Researcher: The target is an ATP-binding protein from Campylobacterales, possibly a single domain of it: MFKRISSPVQSARITKMVLGIKDAFNDDKDPLNNACEALDLVVKFKKEHPQDFNELFEILKDLIQEYEQNPDEIKQNLKEILK

The starting minibinder is: SDKKKEKLVTKLISAAEAFKQSAEGGDEEEPAIAALTAEAITIFAKFLTGEISPEEFFEALFRIIKKMTPEQFDSVLKIAQKLFKKLKKKAKKQ

Predicted starting complex, target first:
Amino acid sequence: MFKRISSPVQSARITKMVLGIKDAFNDDKDPLNNACEALDLVVKFKKEHPQDFNELFEILKDLIQEYEQNPDEIKQNLKEILK
Amino acid sequence: SDKKKEKLVTKLISAAEAFKQSAEGGDEEEPAIAALTAEAITIFAKFLTGEISPEEFFEALFRIIKKMTPEQFDSVLKIAQKLFKKLKKKAKKQ
């Protein structure tokens, strides 16, 4: 749910990375391996799409500002992503 | 499995302390990266012990990320990646 993403292709790449991170944490048997997989996905995304990574970082800052103004809405979105 | 988790948490707390001490003695850029790394490791350890929920874990990470430049985020990310891979290797040997 990235409102400030400017293109469908960029949105798809960011969404794929986020879903990969979520999938890494679906299993609670090995949290260290889950963290390694998630970190690998973010590092790979930066290497392959450095412009998208910079835009994602700015999007995250904007979301944090919105969270400070509307924390219940962002908490609901985080719960939905973490499901 | 509780003993493996306890060992991991102990190693994570030790790593966070080492990064905190490094932050006190270096130049401005390296101390900031070390301090941010220590904060991230501490939050992950709290998540592993159950002290914070998954939602609280990601909220805490977002607050740390907000403090970073993109370059600092990249550096912290790579340091965390290396640390966790090293810890994963040690866990396999046992």
């Amino acid at each position: 749910m990235f409102k400030r993403i400017s293109s469908p292709v960029q949105s798809a790449r960011i969404t794929k990375m986020v879903l990969g991170i979520k999938d890494a944490f679906n299993d609670d048997k090995d949290p260290l391996n889950n963290a390694c997989e998630a970190l690998d996905l973010v590092v790979k995304f930066k290497k392959e799409h450095p412009q998208d990574f910079n835009e994602l970082f700015e999007i995250l800052k904007d979301l944090i500002q919105e969270y400070e103004q509307n924390p219940d809405e962002i908490k609901q979105n985080l719960k939905e992503i973490l499901k | 499995s509780d003993k493996k988790k306890e060992k991991l948490v102990t190693k994570l707390i030790s790593a966070a302390e080492a990064f905190k001490q490094s932050a006190e003695g270096g130049d401005e850029e390296e101390p900031a990266i070390a301090a941010l790394t220590a904060e991230a490791i501490t939050i992950f350890a709290k998540f592993l012990t159950g002290e914070i929920s998954p939602e609280e874990f990601f909220e805490a990470l977002f607050r740390i990320i907000k403090k970073m430049t993109p370059e600092q985020f990249d550096s912290v990310l790579k340091i965390a990646q290396k640390l966790f891979k090293k810890l994963k290797k040690k866990a396999k040997k046992q």

Modeller: All structures and binding changes here come from a model's prediction of each variant's interface, not from measurement.

Researcher: What does Phe58Trp/Pro70His/Lys88Ile do to the binder?

Modeller: It is predicted to diminish binding, so the start remains the incumbent. Binder Phe58 and Pro70 originally rest on target Leu82 and Phe57, while Lys88 gives target Asn33 a hydrogen bond that isoleucine's side chain cannot. The variant has no reliable placement, leaving the cause uncertain.

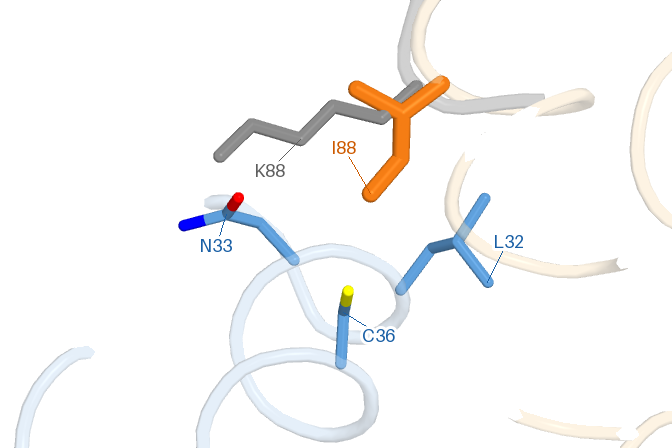
Lys88Ile, old side chain gray and new orange, with target Leu32, Asn33 and Cys36 in blue. Here and below, any dashes link polar atoms that lie close in one sampled model; the text follows the consensus of the predictions, so the two can differ.

Researcher: And Leu48Ile/Pro70Ala/Leu77Phe?

Modeller: A predicted loss, so it is dropped. In the incumbent, Leu48 meets target Pro31, and Leu77 meets target Val42 and Val43. The replacements stay nonpolar, but the model cannot dock them convincingly, so the contacts offer no explanation.

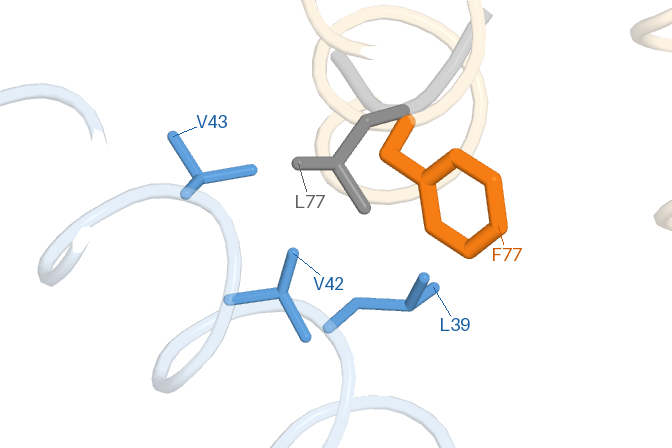
Leu77Phe beside target Leu39, Val42 and Val43.

Researcher: What about Glu59Gln/Ile65Val/Lys88Glu?

Modeller: This is predicted to diminish binding and is discarded. Binder Glu59 originally hydrogen-bonds to target Tyr67, and Ile65 touches target Phe57. Shortening position 65 or reversing the charge at 88 might hurt, though the new geometry is unresolved.

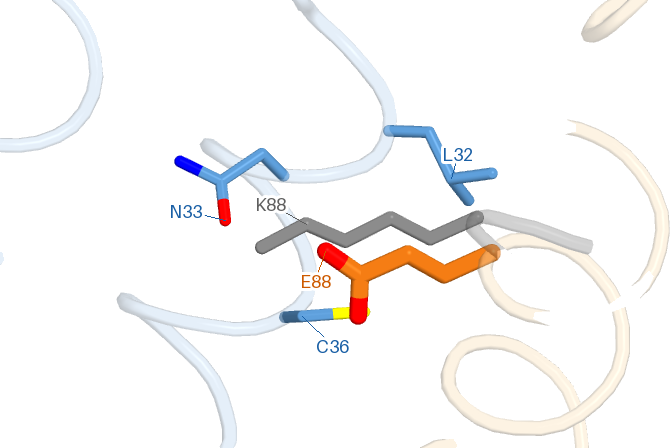
Lys88Glu near target Leu32, Asn33 and Cys36.

Researcher: How does Pro70Leu/Gln81Leu/Phe84Asn fare, all in helix 4?

Modeller: The incumbent stays, as this is a predicted loss. Its Phe84 covers target Leu32, Ala35 and Leu39, and its Gln81 hydrogen-bonds to target Asp40. No dependable pose emerges, but asparagine probably suits that greasy patch poorly, and leucine cannot supply the bond.

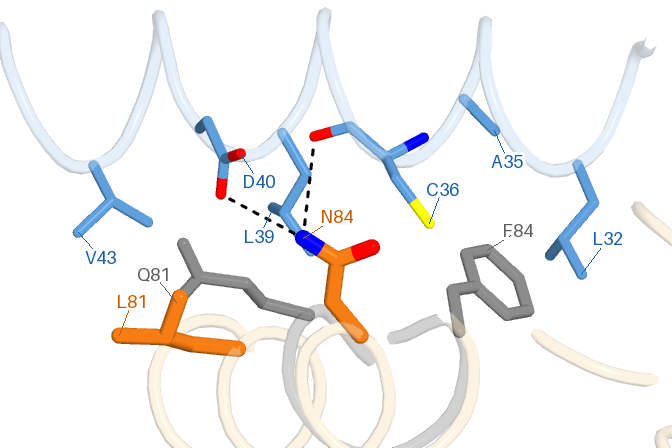
Phe84Asn and Gln81Leu with target Leu32, Ala35, Leu39 and Asp40.

Researcher: And Pro54Glu/Leu77Ala/Leu87Lys?

Modeller: Another predicted loss, also set aside. Binder Pro54 only grazes the target, whereas the leucines cover target Val42, Val43 and Leu32. Shrinking one and charging the other plausibly removes hydrophobic packing, although the variant's placement is uncertain.

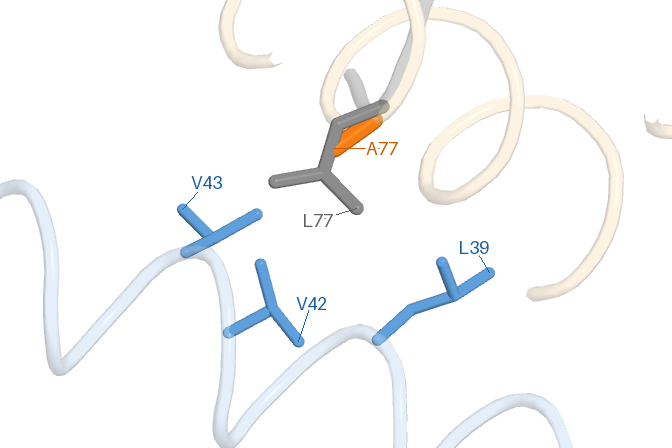
Leu77Ala facing target Leu39, Val42 and Val43.

Researcher: What happens with Phe44Tyr/Pro70Val/Leu77Phe?

Modeller: It is predicted to boost binding greatly and becomes the incumbent. In helix 2, Tyr44 keeps target Ala35, adds Phe25 and hydrogen-bonds to the Pro31 backbone, as its new hydroxyl allows. Binder Val70 extends from target Phe57 to Phe53 and Asn54, while binder Phe77 trades target Val43 for Leu39. No mutation earns sole credit, and Leu77Phe also appears in a losing trial.

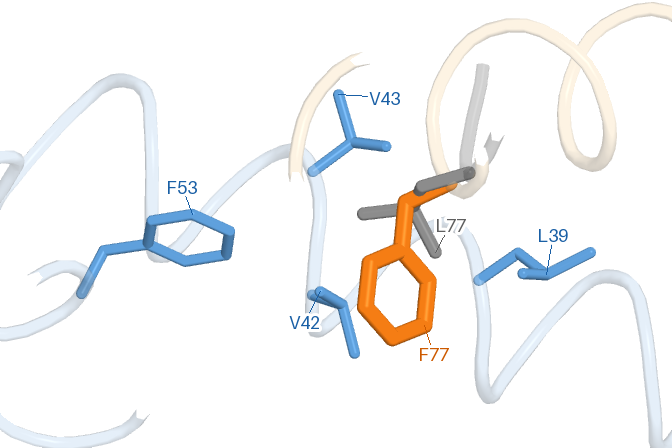
Leu77Phe among target Leu39, Val42, Val43 and Phe53.

Researcher: What of Asp74Ile/Phe84Glu/Lys88Val?

Modeller: A large predicted loss, so it is dropped. The mutations remove the groups that form a salt bridge with target Lys46 and a hydrogen bond with target Asn33, and put a charge where binder Phe84 covers nonpolar residues. That charge seems costly, but there is no trustworthy pose to check.

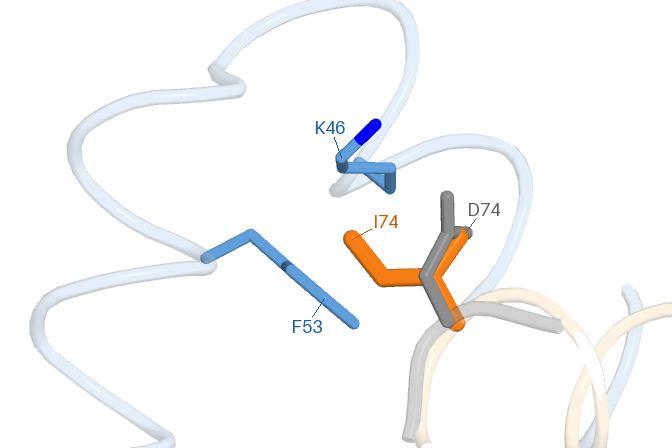
Asp74Ile, laid onto the earlier design's pose, with target Lys46 and Phe53.

Researcher: And Glu55Asp/Phe62Arg/Val70Trp?

Modeller: Binding is predicted to diminish sharply, and the incumbent holds. Its Glu55 only brushes the target, but its Phe62, in helix 3, nestles against target Leu63, Ile64 and Leu78. Arginine probably fits that hydrophobic surface badly, and tryptophan may crowd position 70, though the model settles on no arrangement.

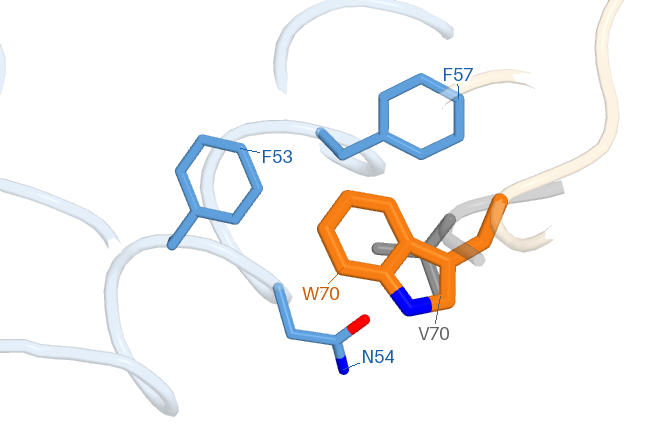
Val70Trp against target Phe53, Asn54 and Phe57.

Researcher: How about Leu48Met/Val70Leu/Asp74Glu?

Modeller: Predicted binding is essentially unchanged, so nothing carries forward. Binder Met48 and Leu70 keep their predecessors' partners, suggesting tolerance for similar nonpolar side chains. Binder Glu74 loses the salt bridge to target Lys46, while one appears between binder Glu55 and target Lys75.

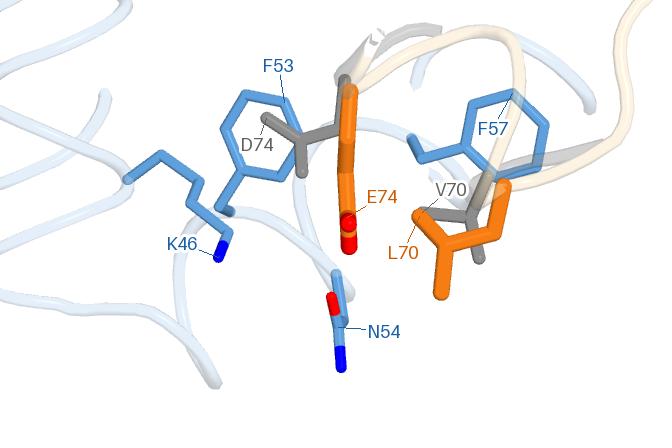
Val70Leu and Asp74Glu with target Lys46, Phe53, Asn54 and Phe57.

Researcher: And Leu8Val/Phe77Ile/Lys88Leu?

Modeller: The prediction is about level, and the incumbent stays. Binder Val8 still reaches target Pro31 and Leu32, and Ile77 still meets target Leu39 and Val42, so a ring seems optional there. Binder Leu88 packs without the hydrogen bond to target Asn33; a new salt bridge from binder Lys4 to target Asp30 may compensate.

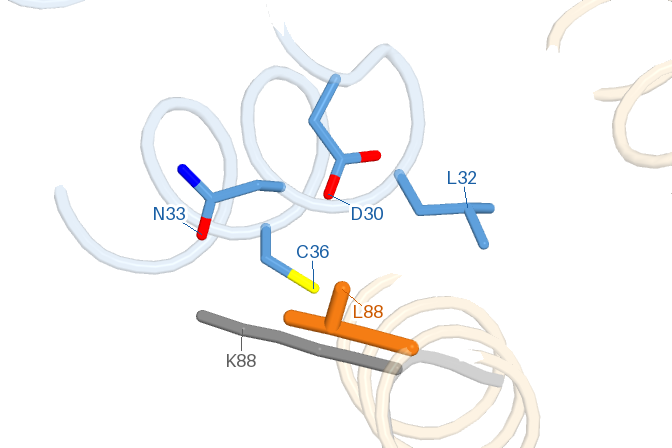
Lys88Leu with target Asp30, Leu32, Asn33 and Cys36.

Researcher: What does Asp74Gly/Lys86Gln/Lys88Arg give?

Modeller: A predicted gain, and all three mutations are kept. Binder Arg88 retains the hydrogen bond to target Asn33 and now also lies against it, perhaps helped by its broad guanidinium group. Binder Gly74 gives up the bridge to target Lys46, and position 86 has no steady partner either way, so the contacts explain this only partly.

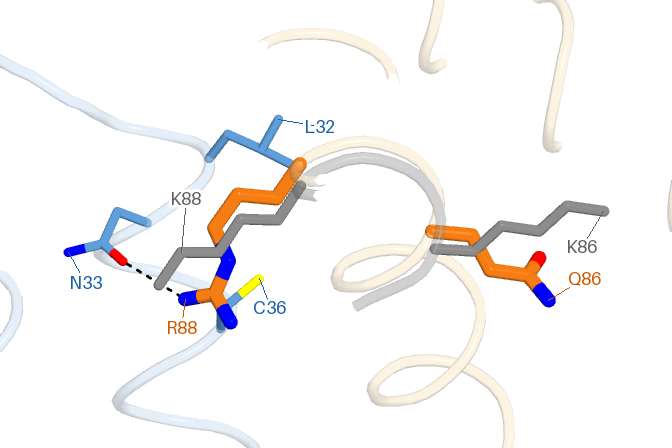
Lys88Arg and Lys86Gln, shown with target Leu32, Asn33 and Cys36.

Researcher: And Glu55Asp/Phe58Met/Lys78Asp?

Modeller: These are predicted to boost binding, making a new incumbent. Binder position 55 shifts from target Lys79 to Lys75, and position 58 from target Leu82 to Tyr67. Where binder Lys78 only skims target Val43, Asp78 forms a salt bridge with target Lys46. Giving that lysine an acidic partner again may help, though the effect is not isolated.

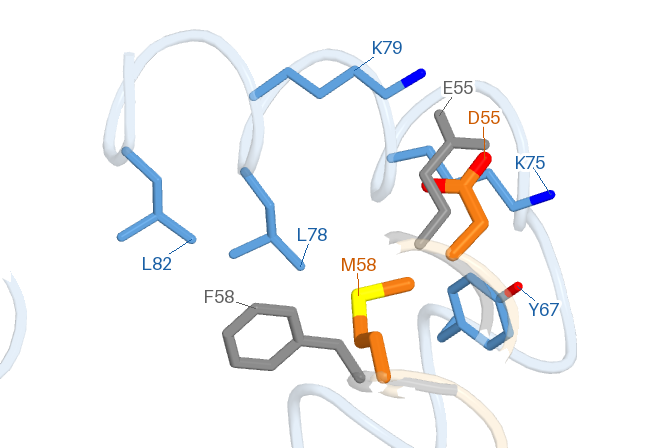
Glu55Asp and Phe58Met with target Tyr67, Lys75, Lys79 and Leu82.

Researcher: What about Leu8Val/Ile65Asp/Phe84His?

Modeller: The predicted loss is large, and the variant is discarded. It cannot be placed reliably, but Leu8Val appears in an earlier neutral trial, so suspicion falls on the others. Both make hydrophobic contacts more polar: position 65 against target Ile64, and 84 against target Leu32, Ala35 and Leu39.

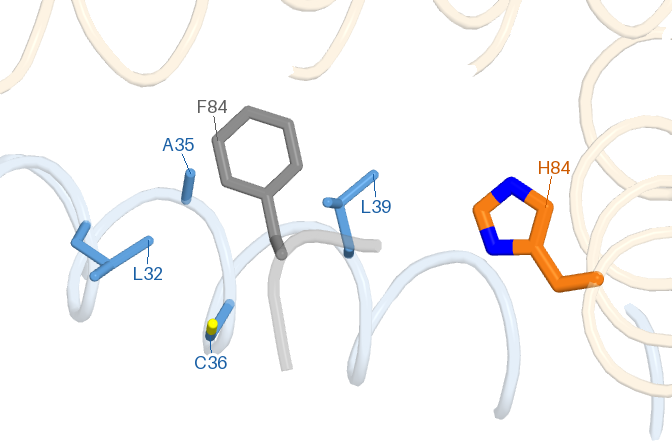
Phe84His, laid onto the earlier design's pose, with target Leu32, Ala35 and Leu39.

Researcher: And Phe19His/Leu48Ile/Ala91Leu?

Modeller: This brings a predicted gain and becomes the incumbent. The mutated sites reveal little about why: 19 still has no steady contact, 48 still meets target Pro31, and 91 still grazes target Leu32. Elsewhere, binder Lys85 gains packing against target Cys36 and Asp40.

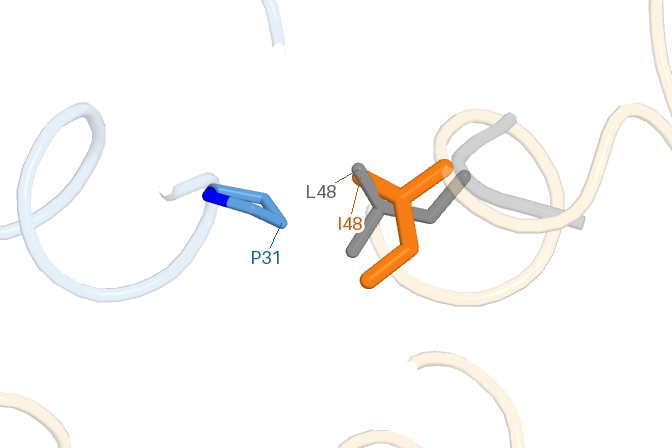
Leu48Ile next to target Pro31.

Researcher: How does Glu59Trp/Ala80Trp/Lys85His do?

Modeller: It is predicted to diminish binding and is not kept. Binder Trp59 spreads over target Leu63, Ile64, Tyr67, Ile74 and Leu78, but forfeits glutamate's hydrogen bond to Tyr67 and salt bridge to Lys75. Binder Trp80 stays on target Leu39, while His85 replaces a salt bridge to target Asp40 with a hydrogen bond. Binder Asp55 loses its bridge too, so extra packing apparently fails to replace charge pairing.

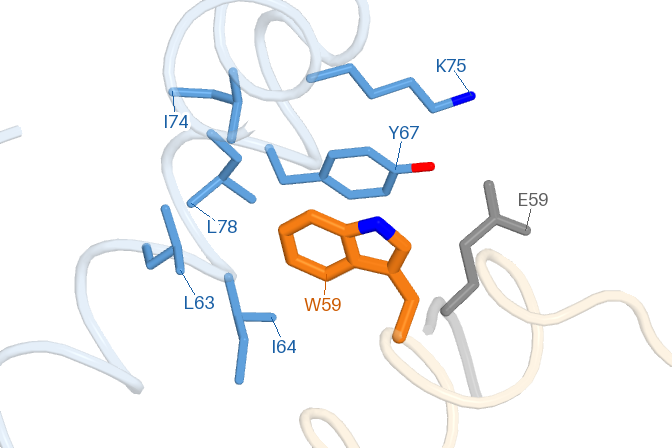
Glu59Trp among target Leu63, Ile64, Tyr67, Ile74, Lys75 and Leu78.

Researcher: And Glu59Val/Gly74Gln/Ala80Val?

Modeller: A large predicted loss leaves the incumbent in place. Binder Val59 touches target Tyr67 but makes neither of glutamate's polar links. Binder Val80 loses steady contact with target Leu39, and position 74 stays marginal. Binder Phe62, Val70 and Phe73 also shed some packing, which may add to the cost.

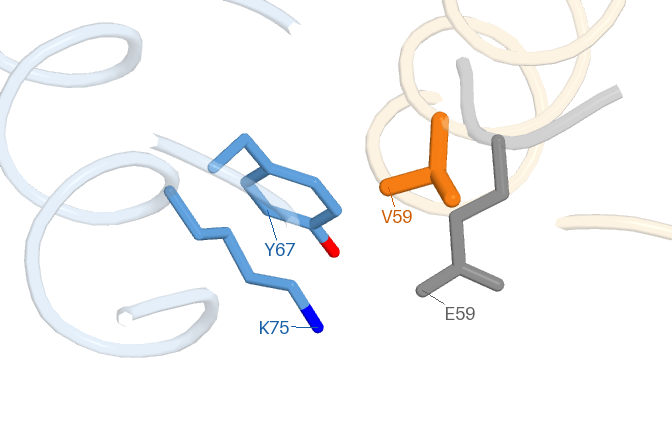
Glu59Val beside target Tyr67 and Lys75.

Researcher: Which design is best overall?

Modeller: The incumbent carrying Phe19His/Phe44Tyr/Leu48Ile/Glu55Asp/Phe58Met/Pro70Val/Asp74Gly/Leu77Phe/Lys78Asp/Lys86Gln/Lys88Arg/Ala91Leu, a large predicted gain over the start with a confidently modelled interface: SDKKKEKLVTKLISAAEAHKQSAEGGDEEEPAIAALTAEAITIYAKFITGEISPDEFMEALFRIIKKMTVEQFGSVFDIAQKLFKQLRKKLKKQ

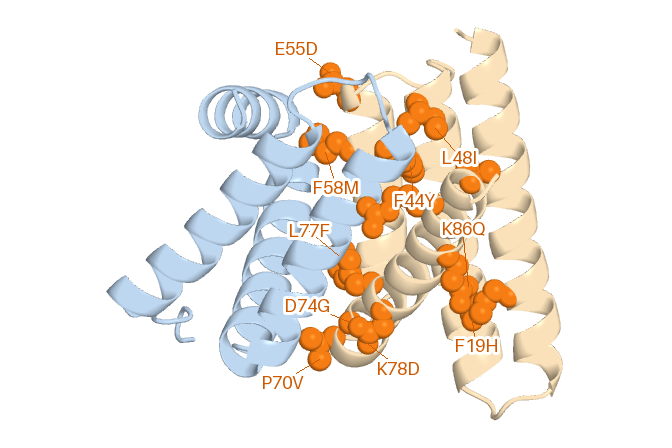
The final complex, target pale blue and binder pale orange, with side chains that differ from the start as orange spheres.

Researcher: What does this target want from a binder?

Modeller: The predictions favor a hydrophobic face on helices 3 and 4: Phe62 and Ile65 on target Ile64, Val70 and Phe73 around target Phe57, phenylalanine or isoleucine at 77 on target Leu39 and Val42, and Phe84 over target Leu32, Ala35 and Leu39. Binder Tyr44 adds a ring that can also hydrogen-bond to the target backbone.

Around that face, they favor acids at binder 55 and 59 for target Lys75 and at 78 for target Lys46, lysine at 85 for target Asp40, and arginine at 88 for target Asn33. They disfavor variants with polar or charged residues at 62, 65 or 84, alanine at 77, or no glutamate at 59. Because the mutations come in groups, each single-position preference remains an inference.